Minibinder variants against the quinol monooxygenase YgiN

The target was the quinol monooxygenase YgiN from Rhodococcus, and the site was a mostly helical patch of its surface.

Target sequence: MVRELAQIDVDAGTADSFEAAVGRAVALFDATAGCTGIRLYRSVEVPNRYWLVVEWGTIDQHTEFRNSPTFGHWRVLVGEFFAASPVVEHLDQVVLGF

Starting minibinder, 90 residues: NFTEAEVEVLDELFQKVEAWEARLREARRSGGFIEAAREVEAEIEELKEELREAAEAVGMDPELLAAGLRYLSSLKAKVKEQREAAEAAQ

Here is the predicted structure of the unmutated complex.
Amino acid sequence: MVRELAQIDVDAGTADSFEAAVGRAVALFDATAGCTGIRLYRSVEVPNRYWLVVEWGTIDQHTEFRNSPTFGHWRVLVGEFFAASPVVEHLDQVVLGF
Amino acid sequence: NFTEAEVEVLDELFQKVEAWEARLREARRSGGFIEAAREVEAEIEELKEELREAAEAVGMDPELLAAGLRYLSSLKAKVKEQREAAEAAQ
């Protein structure tokens, strides 16, 4: 399992609309093969900054999603709010806490 | 989820967007960005009309259609800003 971590900065004044759009997009991820979770976090320190965490069974499944019309649907739902292209990393969990 | 017909419509939209991004990136390197940007802005407006027609033909979710139109409008606005900045730098 890998976690996709995306830093997303949105245009000023659009934060509530972006959050609502991500909420509507949850069903896309729930329906996507290999996707086992999606979480959206708002930065406490930086206005209009979010962190999106998506769980994938394999990195290939994430790659297939990125090349699919479902990714296009995601871009359509949320892309208008992006102030800049998201910065994305993939993470392995190395310590399981609580 | 969305239907197979909605998938096809979104796939065509996404392919066009990727082609535009590639064209503008190349024009920044090789010259002609201002003209390429004008062409892309016009093509975005054409795609908005085509999207509206395709969405009607397949019975696309109205909220999905509205989101697609807003996405394309936002993309056009960003291309226009880049073009205007390039014009001002000349």

The site comprised the target's helical residues Pro69 to His73, Arg75 to Leu77, Gly79 and Glu80, together with Arg24, Ala27, Leu28 and the loop residues Asp11 and Phe82. All structures and binding effects were computed, and none was tested by experiment. Each round mutated the parent sequence, meaning the best design up to that point, and was compared with it.

In round 1, valine 7 to threonine, introduced into the starting design, produced a predicted gain in binding. The start had no reliable placement on the target, whereas the variant docked with Thr7, in its first helix, against target Pro69. Threonine is about the size of valine but carries a hydroxyl, which may have suited a partly exposed position. The mutation was kept.

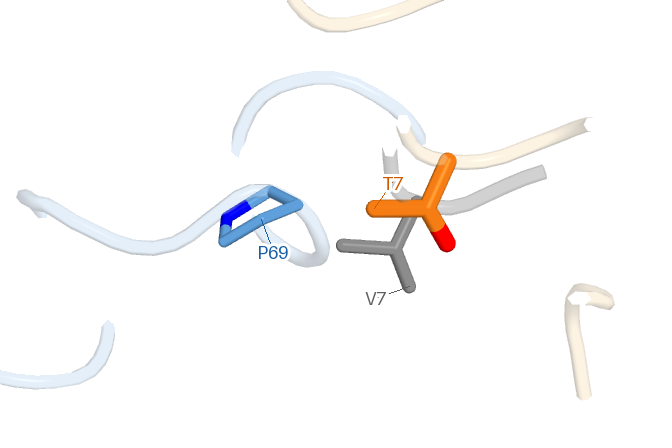
Valine 7 to threonine beside target Pro69, with the old side chain in gray, the new one in orange and target residues in blue. These views use one predicted model apiece and draw its polar contacts as dashes; the discussion ignores those that don't recur across predictions.

In round 2, serine 74 to aspartate left the design a weaker predicted binder. Ser74, in the third helix, had rested against target Glu80 and hydrogen-bonded to its backbone. The variant could not be placed reliably, plausibly because the two carboxylates repelled each other. Serine stayed.

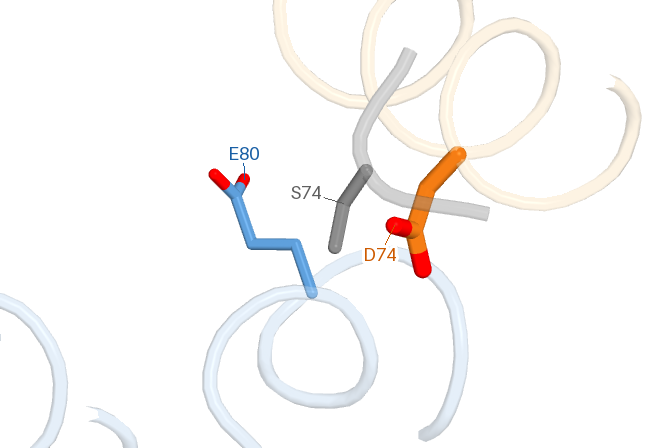
Serine 74 to aspartate, with target Glu80.

Round 3 indicated that, should lysine 80 to alanine be adopted, the target would be expected to be held about equally tightly. Neither side chain at this third-helix position made a lasting contact with the target, so there was apparently little to lose. The parent sequence kept its lysine.

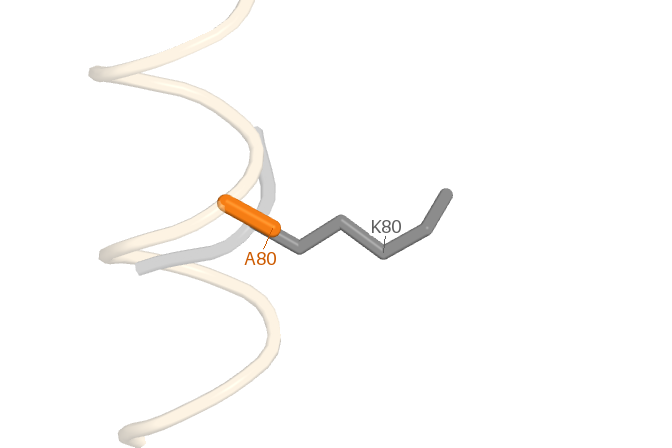
Lysine 80 to alanine, with no target residue near enough to draw.

In round 4, the variant tyrosine 71 to alanine showed a large loss in computed affinity. From the third helix, Tyr71 had hydrogen-bonded to target Arg75 and lain over target Gly79. Glycine leaves a hollow on a helix that a ring can cover, and alanine was probably too small to do so. The binding geometry became uncertain, and the mutation was dropped.

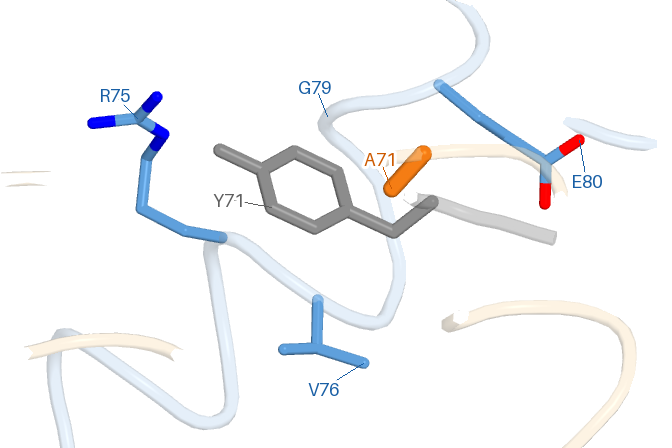
Tyrosine 71 to alanine, with target Arg75, Val76, Gly79 and Glu80.

Round 5 introduced leucine 10 to arginine and arginine 70 to tyrosine, and what came back was a steep decline in predicted binding. Leu10, in the first helix, had touched target His73, while Arg70, in the third, had formed a salt bridge with target Glu80. No dependable complex emerged. Either a charge in a packed position or the missing ion pair could have been responsible, and neither mutation was kept.

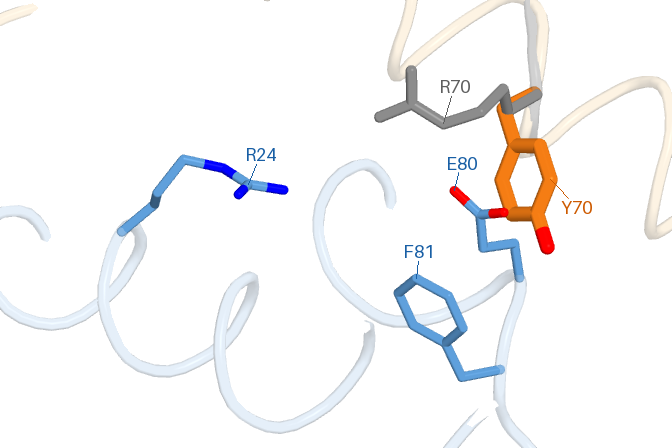
Arginine 70 to tyrosine, laid onto the parent's pose, with target Arg24, Glu80 and Phe81.

Introduced into the parent sequence in round 6, phenylalanine 14 to tyrosine and arginine 25 to glutamate produced a large predicted gain in binding. Both lay in the first helix. Phe14 had packed against target Gly72 and Arg75, and tyrosine reached target Phe71 as well, while position 25 had no consistent target contact before or after.

Elsewhere, binder Asp11 gained a hydrogen bond to target His73, and binder Tyr71 exchanged its hydrogen bond to target Arg75 for packing. Binder Thr7 left target Pro69, and binder Glu21 lost a salt bridge with target Arg75. The contacts pointed to Tyr14, although this round alone could not separate the mutations. Both were carried forward.

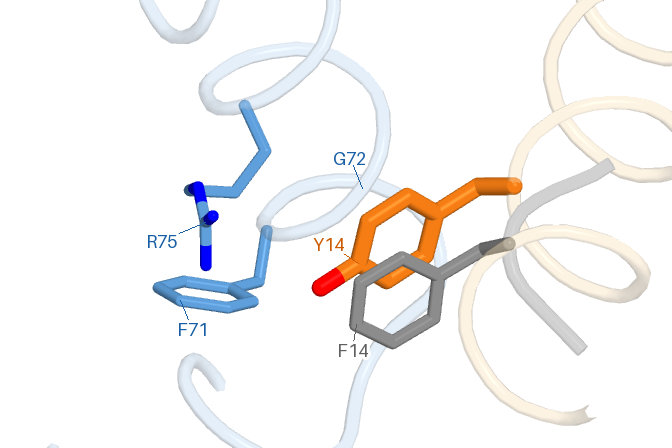
Phenylalanine 14 to tyrosine, with target Phe71, Gly72 and Arg75.

In round 7, aspartate 11 to glutamate made the design a much weaker binder in the model. This first-helix residue gave up its hydrogen bond to target His73 and leaned on target Pro69. Binder Leu10 picked up target Val76, but binder Tyr71 came away from target Arg75. Since the charge was unchanged, the extra length seemed the likely cost. Aspartate stayed.

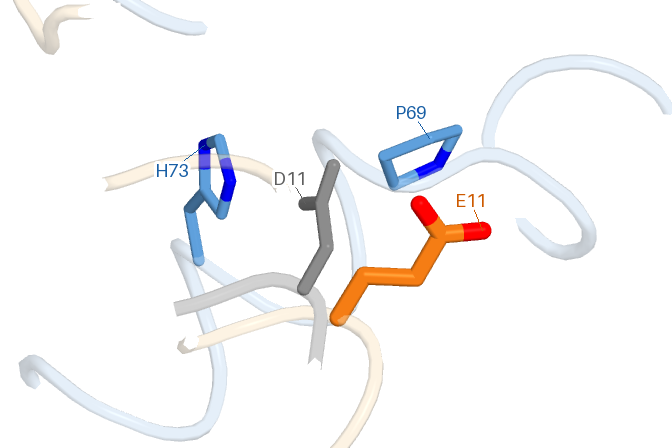
Aspartate 11 to glutamate, with target Pro69 and His73.

Were round 8's arginine 70 to histidine and tyrosine 71 to glutamate adopted, the target was predicted to be held far more weakly. Binder Arg70 had paired with target Glu80, and binder Tyr71 had covered target Arg75, Val76 and Gly79. The variant found no settled position, perhaps because it lost a ring and a positive charge while adding an acid near target Glu80. It was discarded.

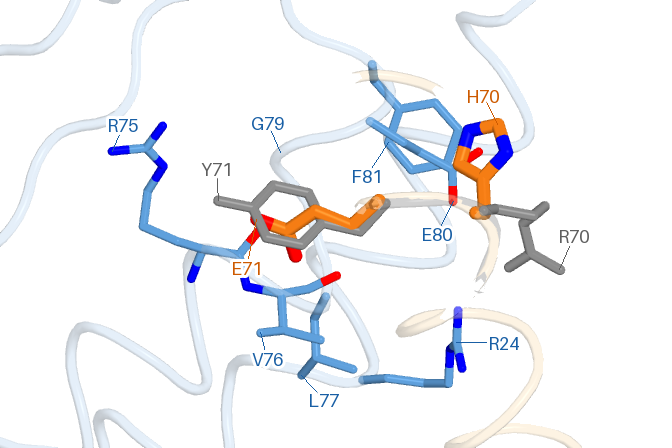
Arginine 70 to histidine and tyrosine 71 to glutamate, laid onto the parent's pose, with target residues including Arg24, Arg75, Val76 and Glu80.

In round 9, the variant carrying arginine 70 to asparagine and serine 74 to arginine registered a large loss in predicted affinity. Asn70 still touched target Glu80 but could not form the salt bridge. Arg74 abandoned serine's contacts with that glutamate for a salt bridge to the target's Asp11 and a hydrogen bond to the backbone of target Phe82. These new links apparently did not make up for the old ones, and the parent sequence stood.

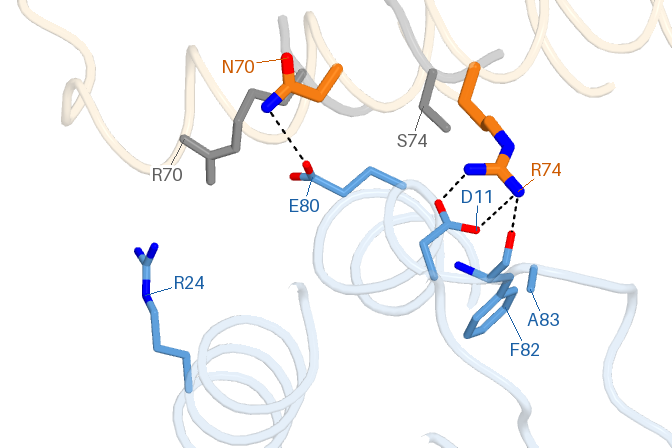
Arginine 70 to asparagine and serine 74 to arginine, with target Asp11, Arg24, Glu80 and Phe82.

Round 10 brought in aspartate 11 to arginine and tyrosine 14 to glutamine, and the result was a decline in modelled binding. Arg11 met target Pro69 instead of bonding to target His73. Gln14 kept tyrosine's neighbors, though presumably with less surface to offer them. Binder Thr7 moved from target His73 to Pro69, and binder Lys78 gained a salt bridge with the target's Asp11. The loss could not be assigned to one mutation, and both were dropped.

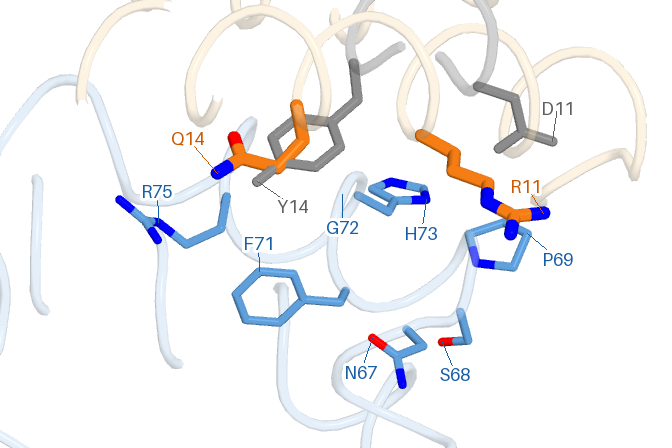
Aspartate 11 to arginine and tyrosine 14 to glutamine, with target residues including Pro69, Phe71, Gly72, His73 and Arg75.

Placed in the parent sequence in round 11, leucine 13 to glutamate and tyrosine 71 to glutamate produced a large predicted loss in binding. Leu13, in the first helix, had only grazed target Val76, against which binder Tyr71 packed. Two carboxylates were probably poor company for that nonpolar side chain. The variant had no convincing docked arrangement and was set aside.

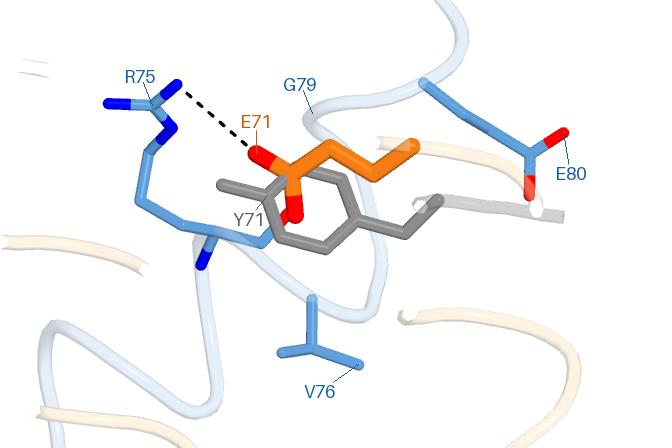
Tyrosine 71 to glutamate, with target Arg75, Val76, Gly79 and Glu80.

In round 12, glycine 68 to phenylalanine left a far weaker predicted binder. Gly68, in the third helix, had just brushed target Val76, and with a ring there the complex was no longer well defined. The lack of a side chain may have been what let the helices approach closely. Glycine was retained.

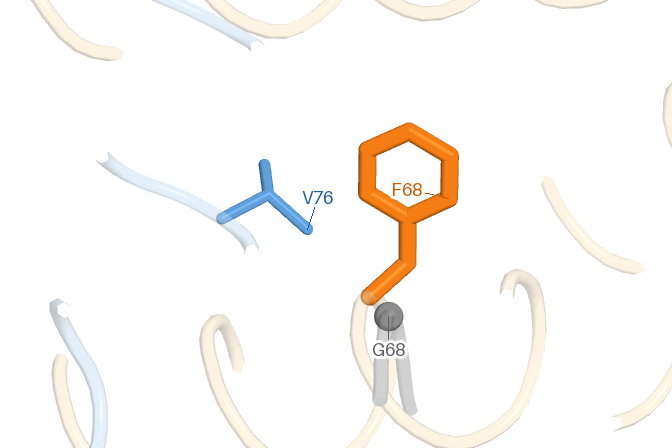
Glycine 68 to phenylalanine, with target Val76.

Round 13 predicted that, should arginine 70 to histidine be adopted alone, the target would be held more weakly. His70 stayed against target Glu80 but, being shorter and mostly neutral, made no salt bridge. It also removed a positive charge from beside target Arg24, a relief that seemed worth less than the ion pair. Arginine stayed.

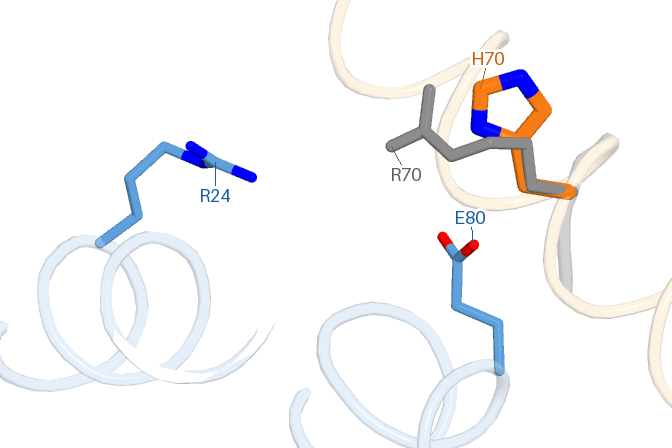
Arginine 70 to histidine, with target Arg24 and Glu80.

In round 14, the variant arginine 70 to proline showed a large loss in computed affinity. Proline could not replace the salt bridge to target Glu80, and the binder's placement became unreliable. Proline also lacks the backbone hydrogen that a helix needs, which may explain why it fared worse than histidine. It was not kept.

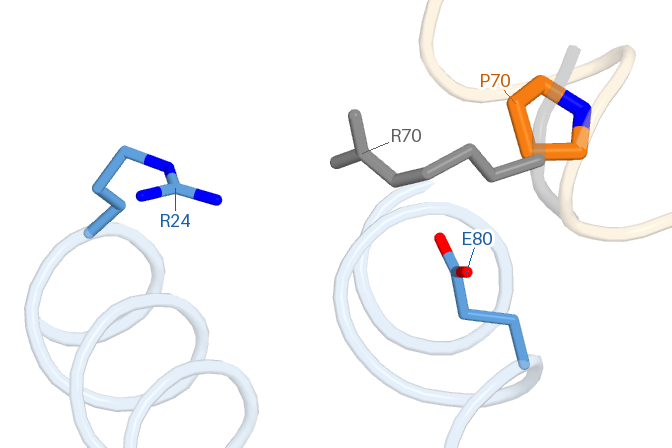
Arginine 70 to proline, with target Arg24 and Glu80.

Introducing threonine 7 to histidine and tyrosine 14 to serine in round 15 gave a sharp decline in predicted binding. His7 sat on target Pro69 instead of His73, and Ser14 scarcely reached target Phe71, Gly72 and Arg75. The binder shifted, bringing its Leu13 to target Val76 and its Glu21 to target Arg75, while its Asp11 lost the hydrogen bond to target His73. The missing ring was a plausible cause, though not an isolated one. Both mutations were dropped.

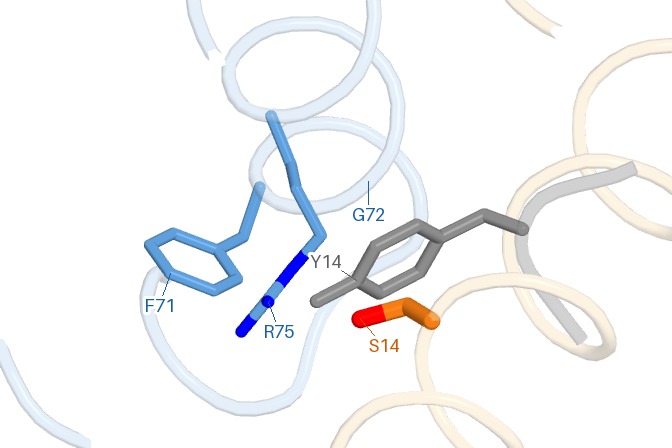
Tyrosine 14 to serine, with target Phe71, Gly72 and Arg75.

In round 16, tyrosine 14 to phenylalanine, introduced into the parent sequence, produced a large loss in modelled binding. The ring kept target Gly72 and Arg75 but lost Phe71, and binder Asp11 no longer bonded to target His73. Binder Glu21 and Tyr71 regained their polar links to target Arg75. Because binder Glu25 remained, this reversal isolated the tyrosine hydroxyl and supported it as the main source of the gain in round 6. Tyrosine stayed.

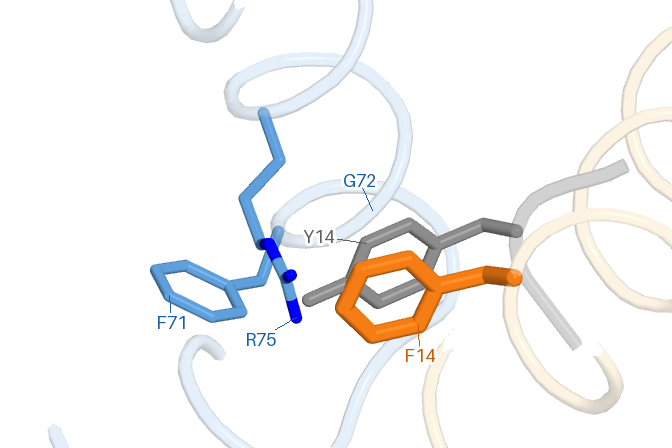
Tyrosine 14 to phenylalanine, with target Phe71, Gly72 and Arg75.

In round 17, aspartate 11 to glycine left the design a much stronger predicted binder. Gly11 only skimmed target Pro69, Gly72 and His73, but binder Thr7 took over the hydrogen bond to His73 and settled against target Pro69 and Thr70. Binder Arg70 and Tyr71 lost their packing on target Glu80 and Arg75, respectively. Removing the side chain probably let the first helix seat better, in keeping with the poorer results for variants with glutamate or arginine here. This became the parent sequence.

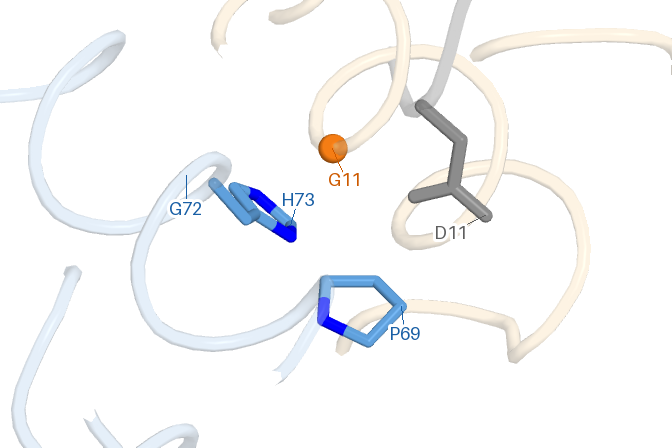
Aspartate 11 to glycine, with target Pro69, Gly72 and His73.

Were round 18's tyrosine 71 to arginine and serine 74 to arginine adopted, the target was expected to be held much more weakly. Tyr71 had spanned target Val76, Gly79 and Glu80, whereas Arg71 found no lasting partner. Arg74 added a salt bridge and a backbone hydrogen bond with target Glu80, but binder Leu64 left target His73 and binder Lys78 lost its bond to the backbone of target Phe82. The losses apparently outweighed the new polar contacts, and neither mutation was kept.

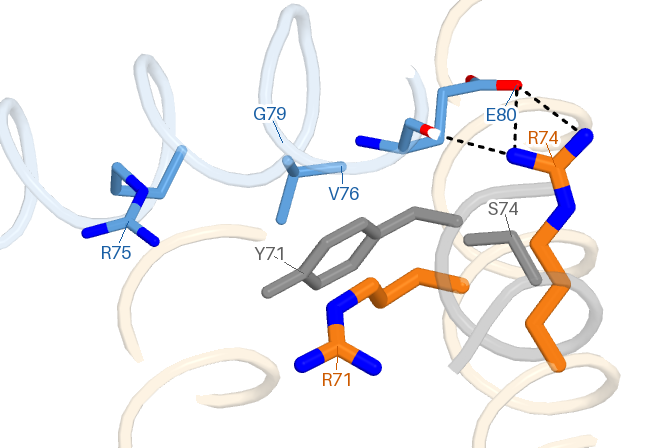
Tyrosine 71 to arginine and serine 74 to arginine, with target Arg75, Val76, Gly79 and Glu80.

In round 19, the variant leucine 10 to phenylalanine showed essentially no change in predicted affinity. Both side chains lay against target His73 and Val76. Binder Arg70 regained its packing on target Glu80 while binder Leu64 lost target His73, possibly an even trade. Leucine was retained.

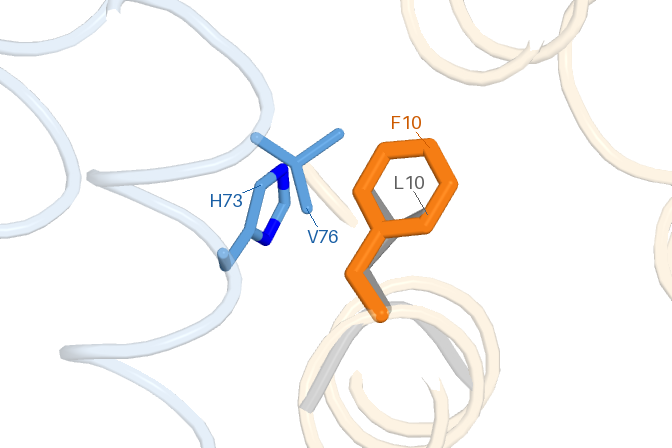
Leucine 10 to phenylalanine, with target His73 and Val76.

The best design overall was that of round 17, which had a confidently modelled interface and ranked far above the start. It carried valine 7 to threonine, aspartate 11 to glycine, phenylalanine 14 to tyrosine and arginine 25 to glutamate.

Final sequence: NFTEAETEVLGELYQKVEAWEARLEEARRSGGFIEAAREVEAEIEELKEELREAAEAVGMDPELLAAGLRYLSSLKAKVKEQREAAEAAQ

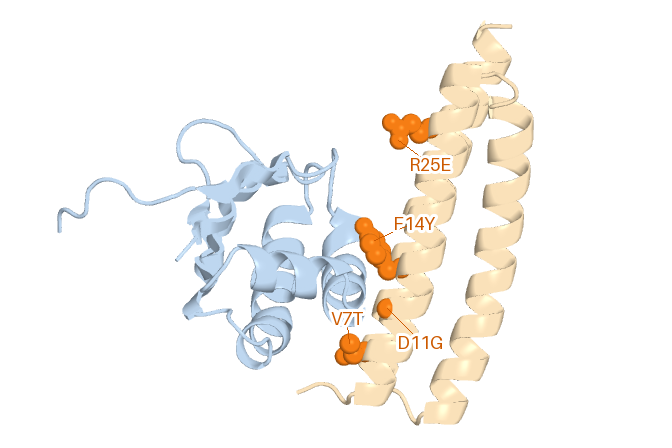
The final complex, with the target in pale blue, the binder in pale orange and the side chains that differ from the start as orange spheres.

On the binder's first helix, the predictions favored threonine at 7, packed against target Pro69 and Thr70 and bonded to His73, and a nonpolar leucine or phenylalanine at 10. They preferred glycine at 11 and tyrosine at 14, which in the final model covered target Phe71 and Gly72 and hydrogen-bonded to Arg75. On the third helix, they favored glycine at 68, arginine at 70 to pair with target Glu80, tyrosine at 71 over target Val76 and Gly79, and a small, neutral serine at 74. Binder Phe2, against target Leu28, His73 and Leu77, also lay in the interface with binder Glu8, Leu64 and Lys78, but these were never varied.

The predictions disfavored added bulk at binder positions 11 and 68, loss of either tyrosine, replacement of Arg70, and acids facing target Val76 or Glu80, although some of this evidence came from paired mutations. Overall they favored a close fit, with rings over the target's glycines and small residues where the helices met, and new salt bridges did not rescue variants that gave up that fit.